Mutations in a minibinder designed against Thermoproteus ribonuclease VapC

The starting design is an 89-residue helical minibinder that rests its first two helices against a largely helical surface of the ribonuclease VapC from Thermoproteus.

Target sequence: MRLAVDTSVVLATLEGTTDALLEYAKRGWRLYITEYNLTEVMYVLCRRLGAEAARRAVERLLNSRTLRPYPAADLHGEAAMCKCRHAISLPDCYTIALARRLNTRALFMREKELEKALKRGELADIVQFV

Starting binder sequence: EEELTKEEKKRKIQFMAEILLMRPFMRIIRRYPDVDLSDILEEAQRELDEIIVEAEAEDDYDEFERKLKKLAKKFKKAVEKKEKEKKKK

Structure prediction before any mutation:
Amino acid sequence: MRLAVDTSVVLATLEGTTDALLEYAKRGWRLYITEYNLTEVMYVLCRRLGAEAARRAVERLLNSRTLRPYPAADLHGEAAMCKCRHAISLPDCYTIALARRLNTRALFMREKELEKALKRGELADIVQFV
Amino acid sequence: EEELTKEEKKRKIQFMAEILLMRPFMRIIRRYPDVDLSDILEEAQRELDEIIVEAEAEDDYDEFERKLKKLAKKFKKAVEKKEKEKKKK
Repeated sequence: MRLAVDTSVVLATLEGTTDALLEYAKRGWRLYITEYNLTEVMYVLCRRLGAEAARRAVERLLNSRTLRPYPAADLHGEAAMCKCRHAISLPDCYTIALARRLNTRALFMREKELEKALKRGELADIVQFV
Repeated sequence: EEELTKEEKKRKIQFMAEILLMRPFMRIIRRYPDVDLSDILEEAQRELDEIIVEAEAEDDYDEFERKLKKLAKKFKKAVEKKEKEKKKK
């Protein structure tokens, strides 16, 4: 079983705001993140922890192979179409594009723009909240 | 749902270890963005590496998880000491 995971869910799990990725990992799920979203995780950790500590933390997360990077270059067209059609952030569009590519759901923390899109009847087949 | 292989269990534990170790650091930095945790964090990451190396030599996953929880608790206390110092003037 596999899931596409947004930047916000990785950071929230690291902060302890949710246990979502720990629970999926315990169940043996494969968790995928685009390289674009992973860059966002890296820079947030760099700003908070310093560059070396962030590098080591991300390296261990990826070396576990529970969290798996996916090339962003393969997703540019699909992410652009998502951004064109929906009033959500570009990073969210990459996660959605990945979920569509993998025939799975995209896992997010609740956020205003995604909730509005769902209320408009958009992305209901793809967006899953923690 | 399939039973996890030995390798999958090891990788799951390593993933969880990184998250559980980092949580106290992430929480205090959110509250006190100017706190300097670089030395404590470097030590915590080094000790985590040592525990991971030990776990690769042994297949006792419960003991590995217990060691990780102890490590996380140790560094949570060190981080809380820094937080208390930030509160004092």

On the binder's first helix, F15, I19, M22 and M26 lie along a hydrophobic stretch of the target that includes L14, L21, L22, L49 and L61, while E18 pairs with target R60. The second helix brings L41, Q45, L48 and D49 against the target helix bearing A53, R56 and R60. All structures and effects described here are computational predictions of the interface, not measurements. Mutations are always in the binder, and each step is compared with the baseline, the best design up to that point.

Step 1. R11E+K12L is predicted to weaken binding. E11 removes a positive charge from beside target R65, and L12 touches target A25 and K26 just as the lysine does. Elsewhere, binder R27 loses its hydrogen bond to the backbone of target E15. These contacts do not reveal which mutation is responsible.

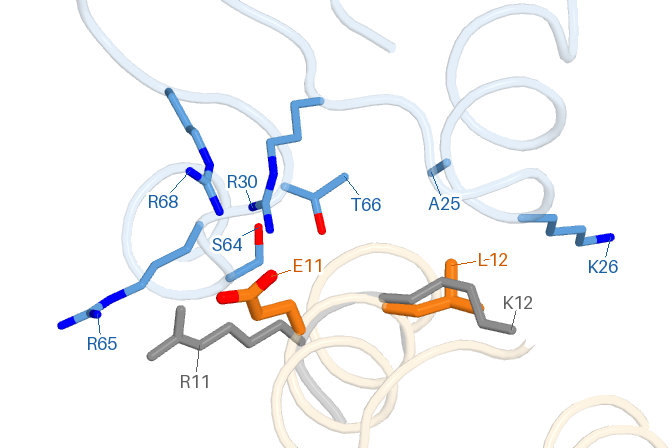
R11E+K12L near target A25, K26, S64 and R65, with old side chains in gray, new ones in orange and target residues in blue. These views use one predicted model apiece and draw its polar contacts as dashes; the discussion ignores those that don't recur across predictions.

Step 2. With M26F+I29V, predicted affinity falls sharply. F26 keeps the methionine's contacts with target L14, E15, L45 and L49 and adds R48, which V29 also still reaches. On the second helix, binder Q45 loses its hydrogen bond to the target backbone. A rigid ring may fit here less easily than flexible methionine, although the two mutations cannot be separated.

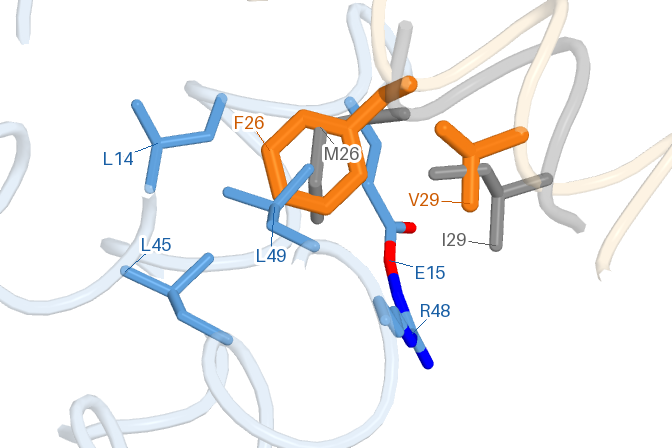
M26F+I29V beside target L14, E15, L45, R48 and L49.

Step 3. F15W+M22R is computed to be strongly unfavorable, and the complex cannot be modelled reliably. In the baseline, F15 sits among target L21, A25, L61 and L67, and M22 meets target L14 and L49. Tryptophan could crowd the first site, and arginine could force a charge among the leucines of the second.

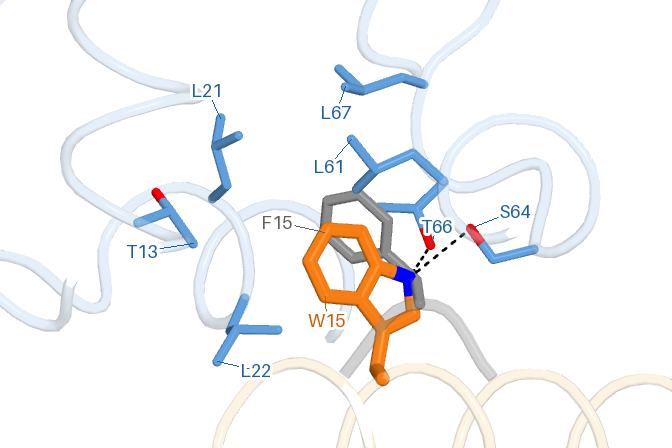
F15W among target L21, L22, L61, T66 and L67.

Step 4. F15M alone is predicted to diminish binding greatly. Methionine still touches target L21, A25, S64 and T66 but no longer reaches L61 or L67. Hydrophobicity alone seems insufficient, and the pocket probably needs the breadth of a phenyl ring to fill it.

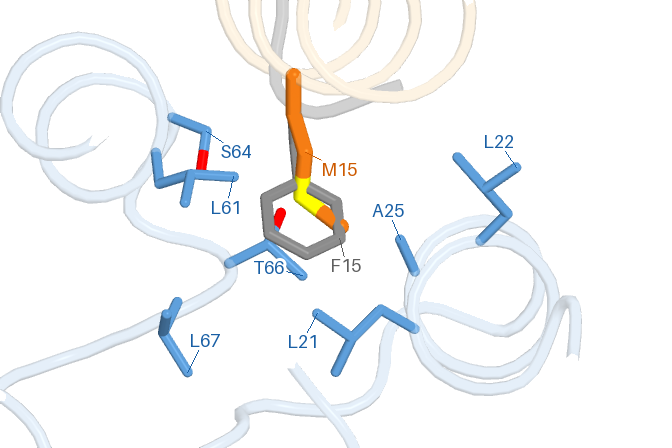
F15M among target L21, A25, L61, T66 and L67.

Step 5. L41T brings a large drop in predicted affinity. The leucine rests against target L49 and A53, whereas the shorter, more polar threonine makes no lasting contact with the target. Binder M26 and I19 also lose leucine partners, which suggests that L41 helps seat both helices.

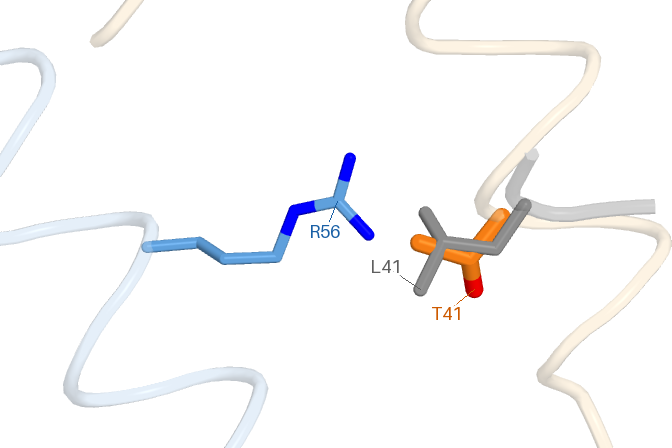
L41T and target R56, with the old binder superimposed on the new pose.

Step 6. E18D+I19V is predicted to weaken binding substantially. D18 preserves the salt bridge with target R60 but gives up A57 and L61, and V19 loses target L14. Each side chain is a carbon shorter, and the lost nonpolar contact plausibly matters even though the charge pair survives.

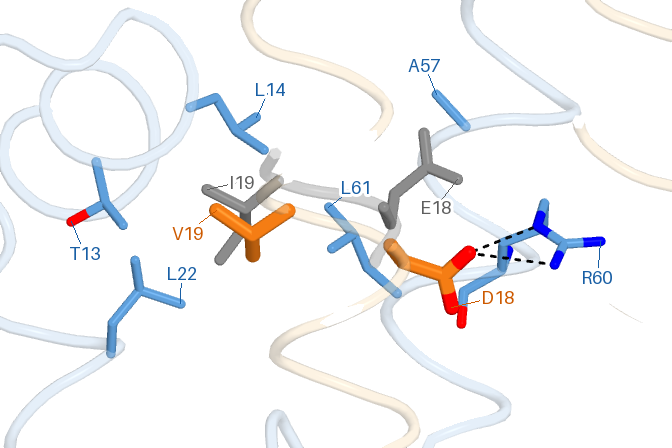
E18D+I19V near target T13, L14, L22, A57, R60 and L61.

Step 7. I19V+I28V is predicted to strengthen binding and becomes the new baseline. Here V19 retains the isoleucine's partners, target T13, L14 and L22, while position 28 stays clear of the target before and after. The contacts do not explain the gain, and neither mutation can be credited alone. Since valine is acceptable at 19 here, E18D becomes the likelier cause of the loss in step 6.

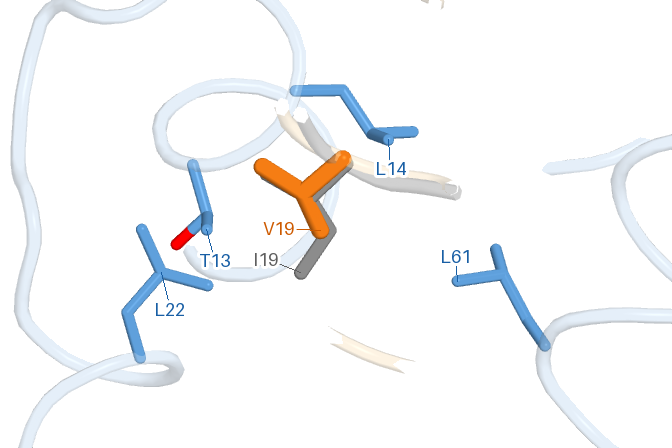
I19V beside target T13, L14, L22 and L61.

Step 8. E18R+R46F is computed to be highly unfavorable, leaving no dependable model of the complex. Binder R46 only grazes target R56 in the baseline, whereas E18 forms a salt bridge with target R60. Turning that attraction into repulsion is the more obvious explanation, though a contribution from F46 is not excluded.

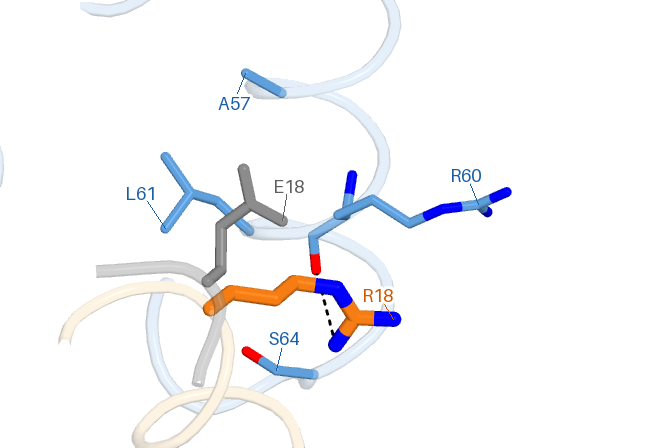
E18R near target A57, R60, L61 and S64.

Step 9. M26I+Q45D leaves predicted affinity about the same, so the baseline stands. I26 keeps target L49 and picks up L14, but loses E15, L45 and R48. D45 trades the glutamine's hydrogen bond to the backbone of target A53 for a salt bridge with R56. Both mutations may be tolerated, or one may offset the other.

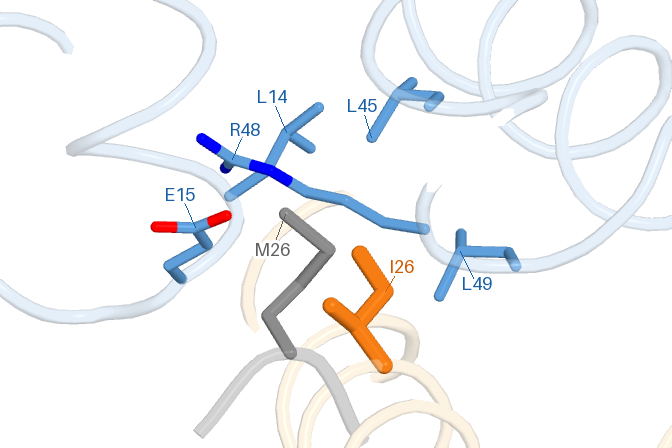
M26I beside target L14, E15, L45, R48 and L49.

Step 10. E42D has no appreciable effect on predicted binding and is not kept. The glutamate has no persistent target partner, while the aspartate forms a salt bridge with target R56. That arginine already pairs with binder D49, so a further acid may add little.

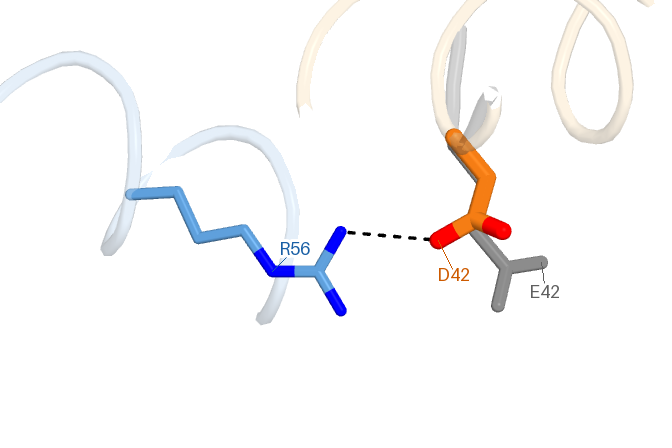
E42D next to target R56.

Step 11. Predicted affinity falls steeply with F15Y+E18R, and the binder's placement becomes uncertain. Tyrosine adds a hydroxyl to a ring that lies among the target's leucines, and arginine again replaces the acidic partner of target R60. E18R is shared with step 8, so this result says little about tyrosine itself.

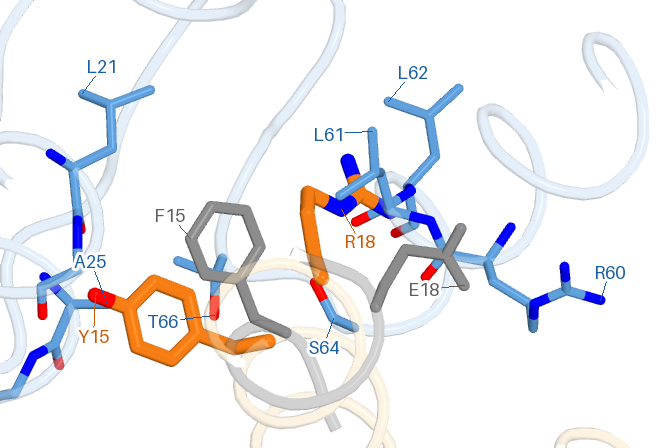
F15Y+E18R near target L21, L22, R60 and L61, with the variant superimposed on the earlier design's pose.

Step 12. Q45E is computed to be roughly neutral, and glutamine stays. E45 forms salt bridges with target R56 and R60 but loses the hydrogen bond and contact with A53. Binder M26 and L41 also lose touch with target L49, so the electrostatic gain may be cancelled by looser packing.

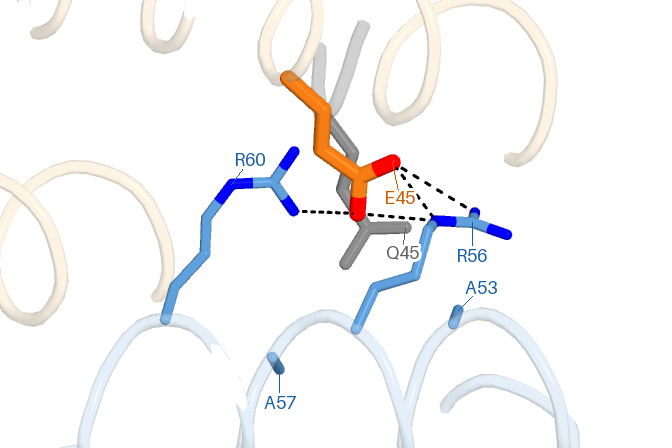
Q45E among target A53, R56, A57 and R60.

Step 13. Q14K is predicted to boost binding and joins I19V+I28V in the baseline. The glutamine only brushes target R60, N63 and S64, whereas the lysine settles against S64. Nearby, binder R11 gains backbone hydrogen bonds involving target G28 and T66, and binder L4 reaches target R27. Because K14 forms no salt bridge, the benefit may come indirectly from these adjustments.

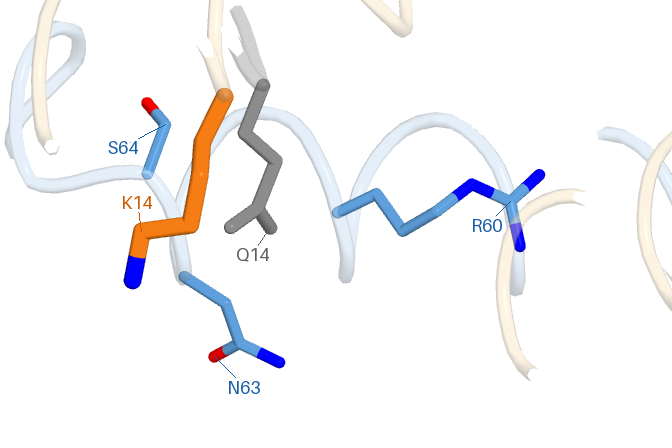
Q14K near target R60, N63 and S64.

Step 14. R11E, now on its own, leaves predicted binding essentially unchanged and is not retained. Glutamate replaces the arginine's repulsive proximity to target R30 and R68 with salt bridges to R65 and R68. However, the hydrogen bond to target G28 disappears, as does the contact of binder L4, perhaps balancing the gain. This hints that K12L is the costly mutation in step 1, although the baseline differs.

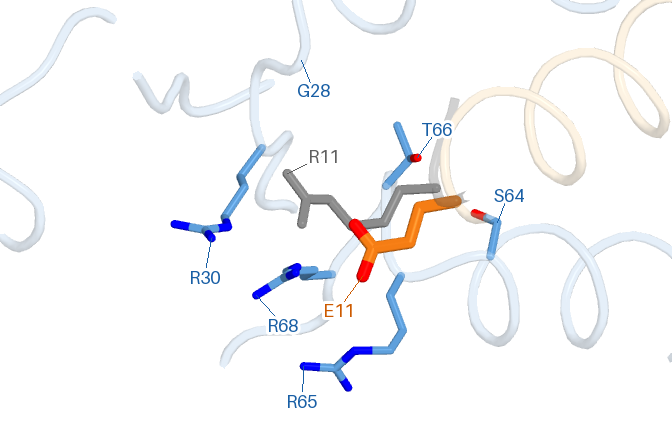
R11E among target G28, R30, R65, T66 and R68.

Step 15. F15L is predicted to weaken binding severely. Leucine keeps target L21, L22 and T66 but falls short of A25, L61 and L67. As with methionine, the smaller side chain appears to leave the side of the pocket formed by L61 and L67 unfilled.

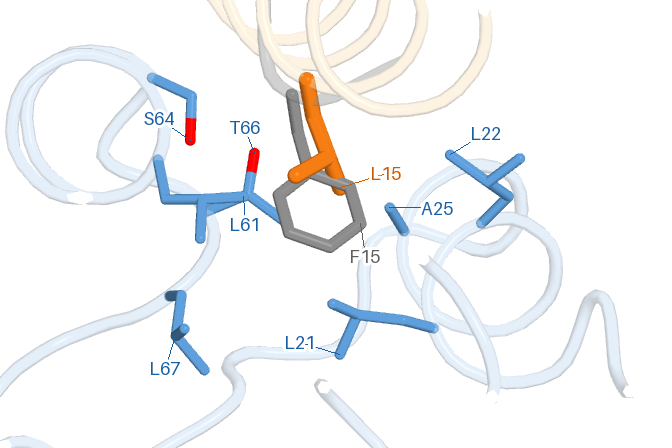
F15L among target L21, L22, A25, L61 and L67.

Step 16. R11E+F25H is computed to be unfavorable. E11 again pairs with target R65 and R68. H25 touches target L49, where the phenylalanine has no stable target contact, and binder E18 loses target A57 and L61. Since R11E alone is neutral on this baseline, F25H is the probable cause, perhaps because it sets a polar ring against a hydrophobic patch.

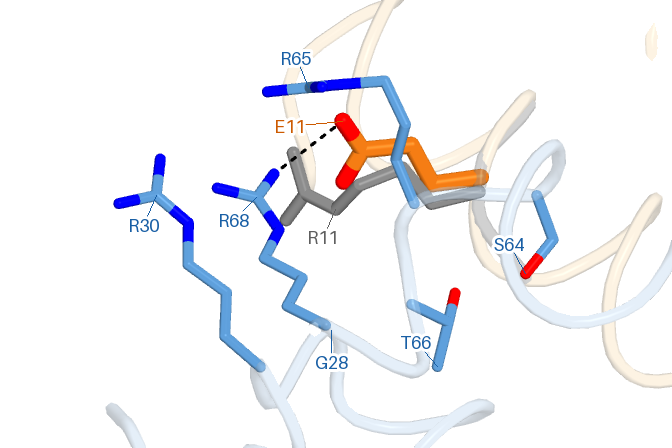
R11E near target G28, R30, S64, R65 and R68.

Step 17. Predicted affinity falls with R11E+Q45L. E11 forms salt bridges with target R30 and R68, while L45 remains against target R56 and R60 but loses the hydrogen bond to A53. The neutral R11E result points to Q45L. The acids tried at 45 also lose that bond but gain salt bridges, a compensation that leucine cannot offer.

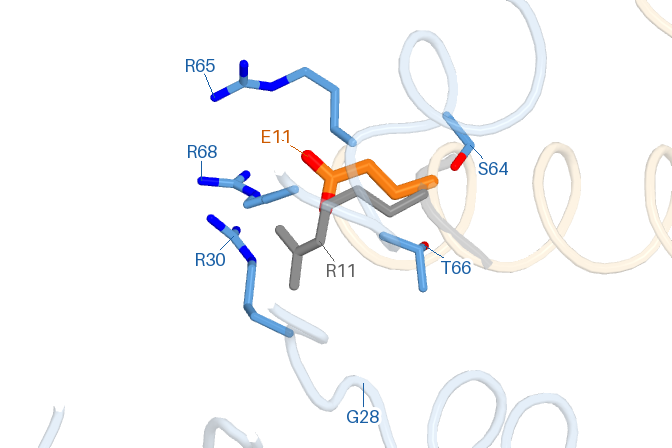
R11E near target R30, S64, R65, T66 and R68.

The best design overall is the baseline from step 13, carrying Q14K+I19V+I28V. It is predicted to bind far more strongly than the starting design, and its interface is modelled with confidence.

Final binder sequence: EEELTKEEKKRKIKFMAEVLLMRPFMRVIRRYPDVDLSDILEEAQRELDEIIVEAEAEDDYDEFERKLKKLAKKFKKAVEKKEKEKKKK

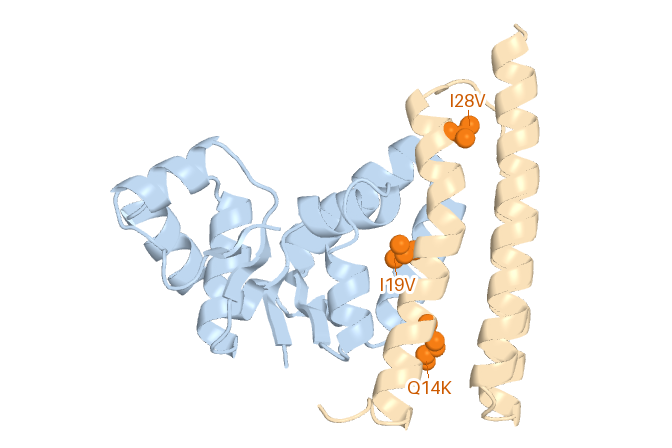
The final complex, with the target in pale blue, the binder in pale orange and the side chains that differ from the start as orange spheres.

For this target, the predictions favor a closely fitted hydrophobic center with polar residues around it. Binder position 15 is best served by phenylalanine, which spans the pocket from target L21 to L61 and L67, and position 41 by leucine against target L49 and A53. Valine at 19 and methionine at 22 and 26 complete the nonpolar face, though the evidence for them comes from paired mutations. Glutamate is favored at 18, apparently for both its charge and its length, and lysine is favored over glutamine at 14. Position 45 suits glutamine or an acid beside the target's arginines. Binder R23, R30 and D49 supply further salt bridges but remain untested.

The predictions argue against smaller side chains at 15 and threonine at 41. Less directly, they disfavor arginine or aspartate at 18, histidine at 25 and leucine at 45. New salt bridges from positions 11, 42 and 45 bring no predicted gain, so preserving the fit of the hydrophobic center appears more valuable than adding charge pairs at its edge.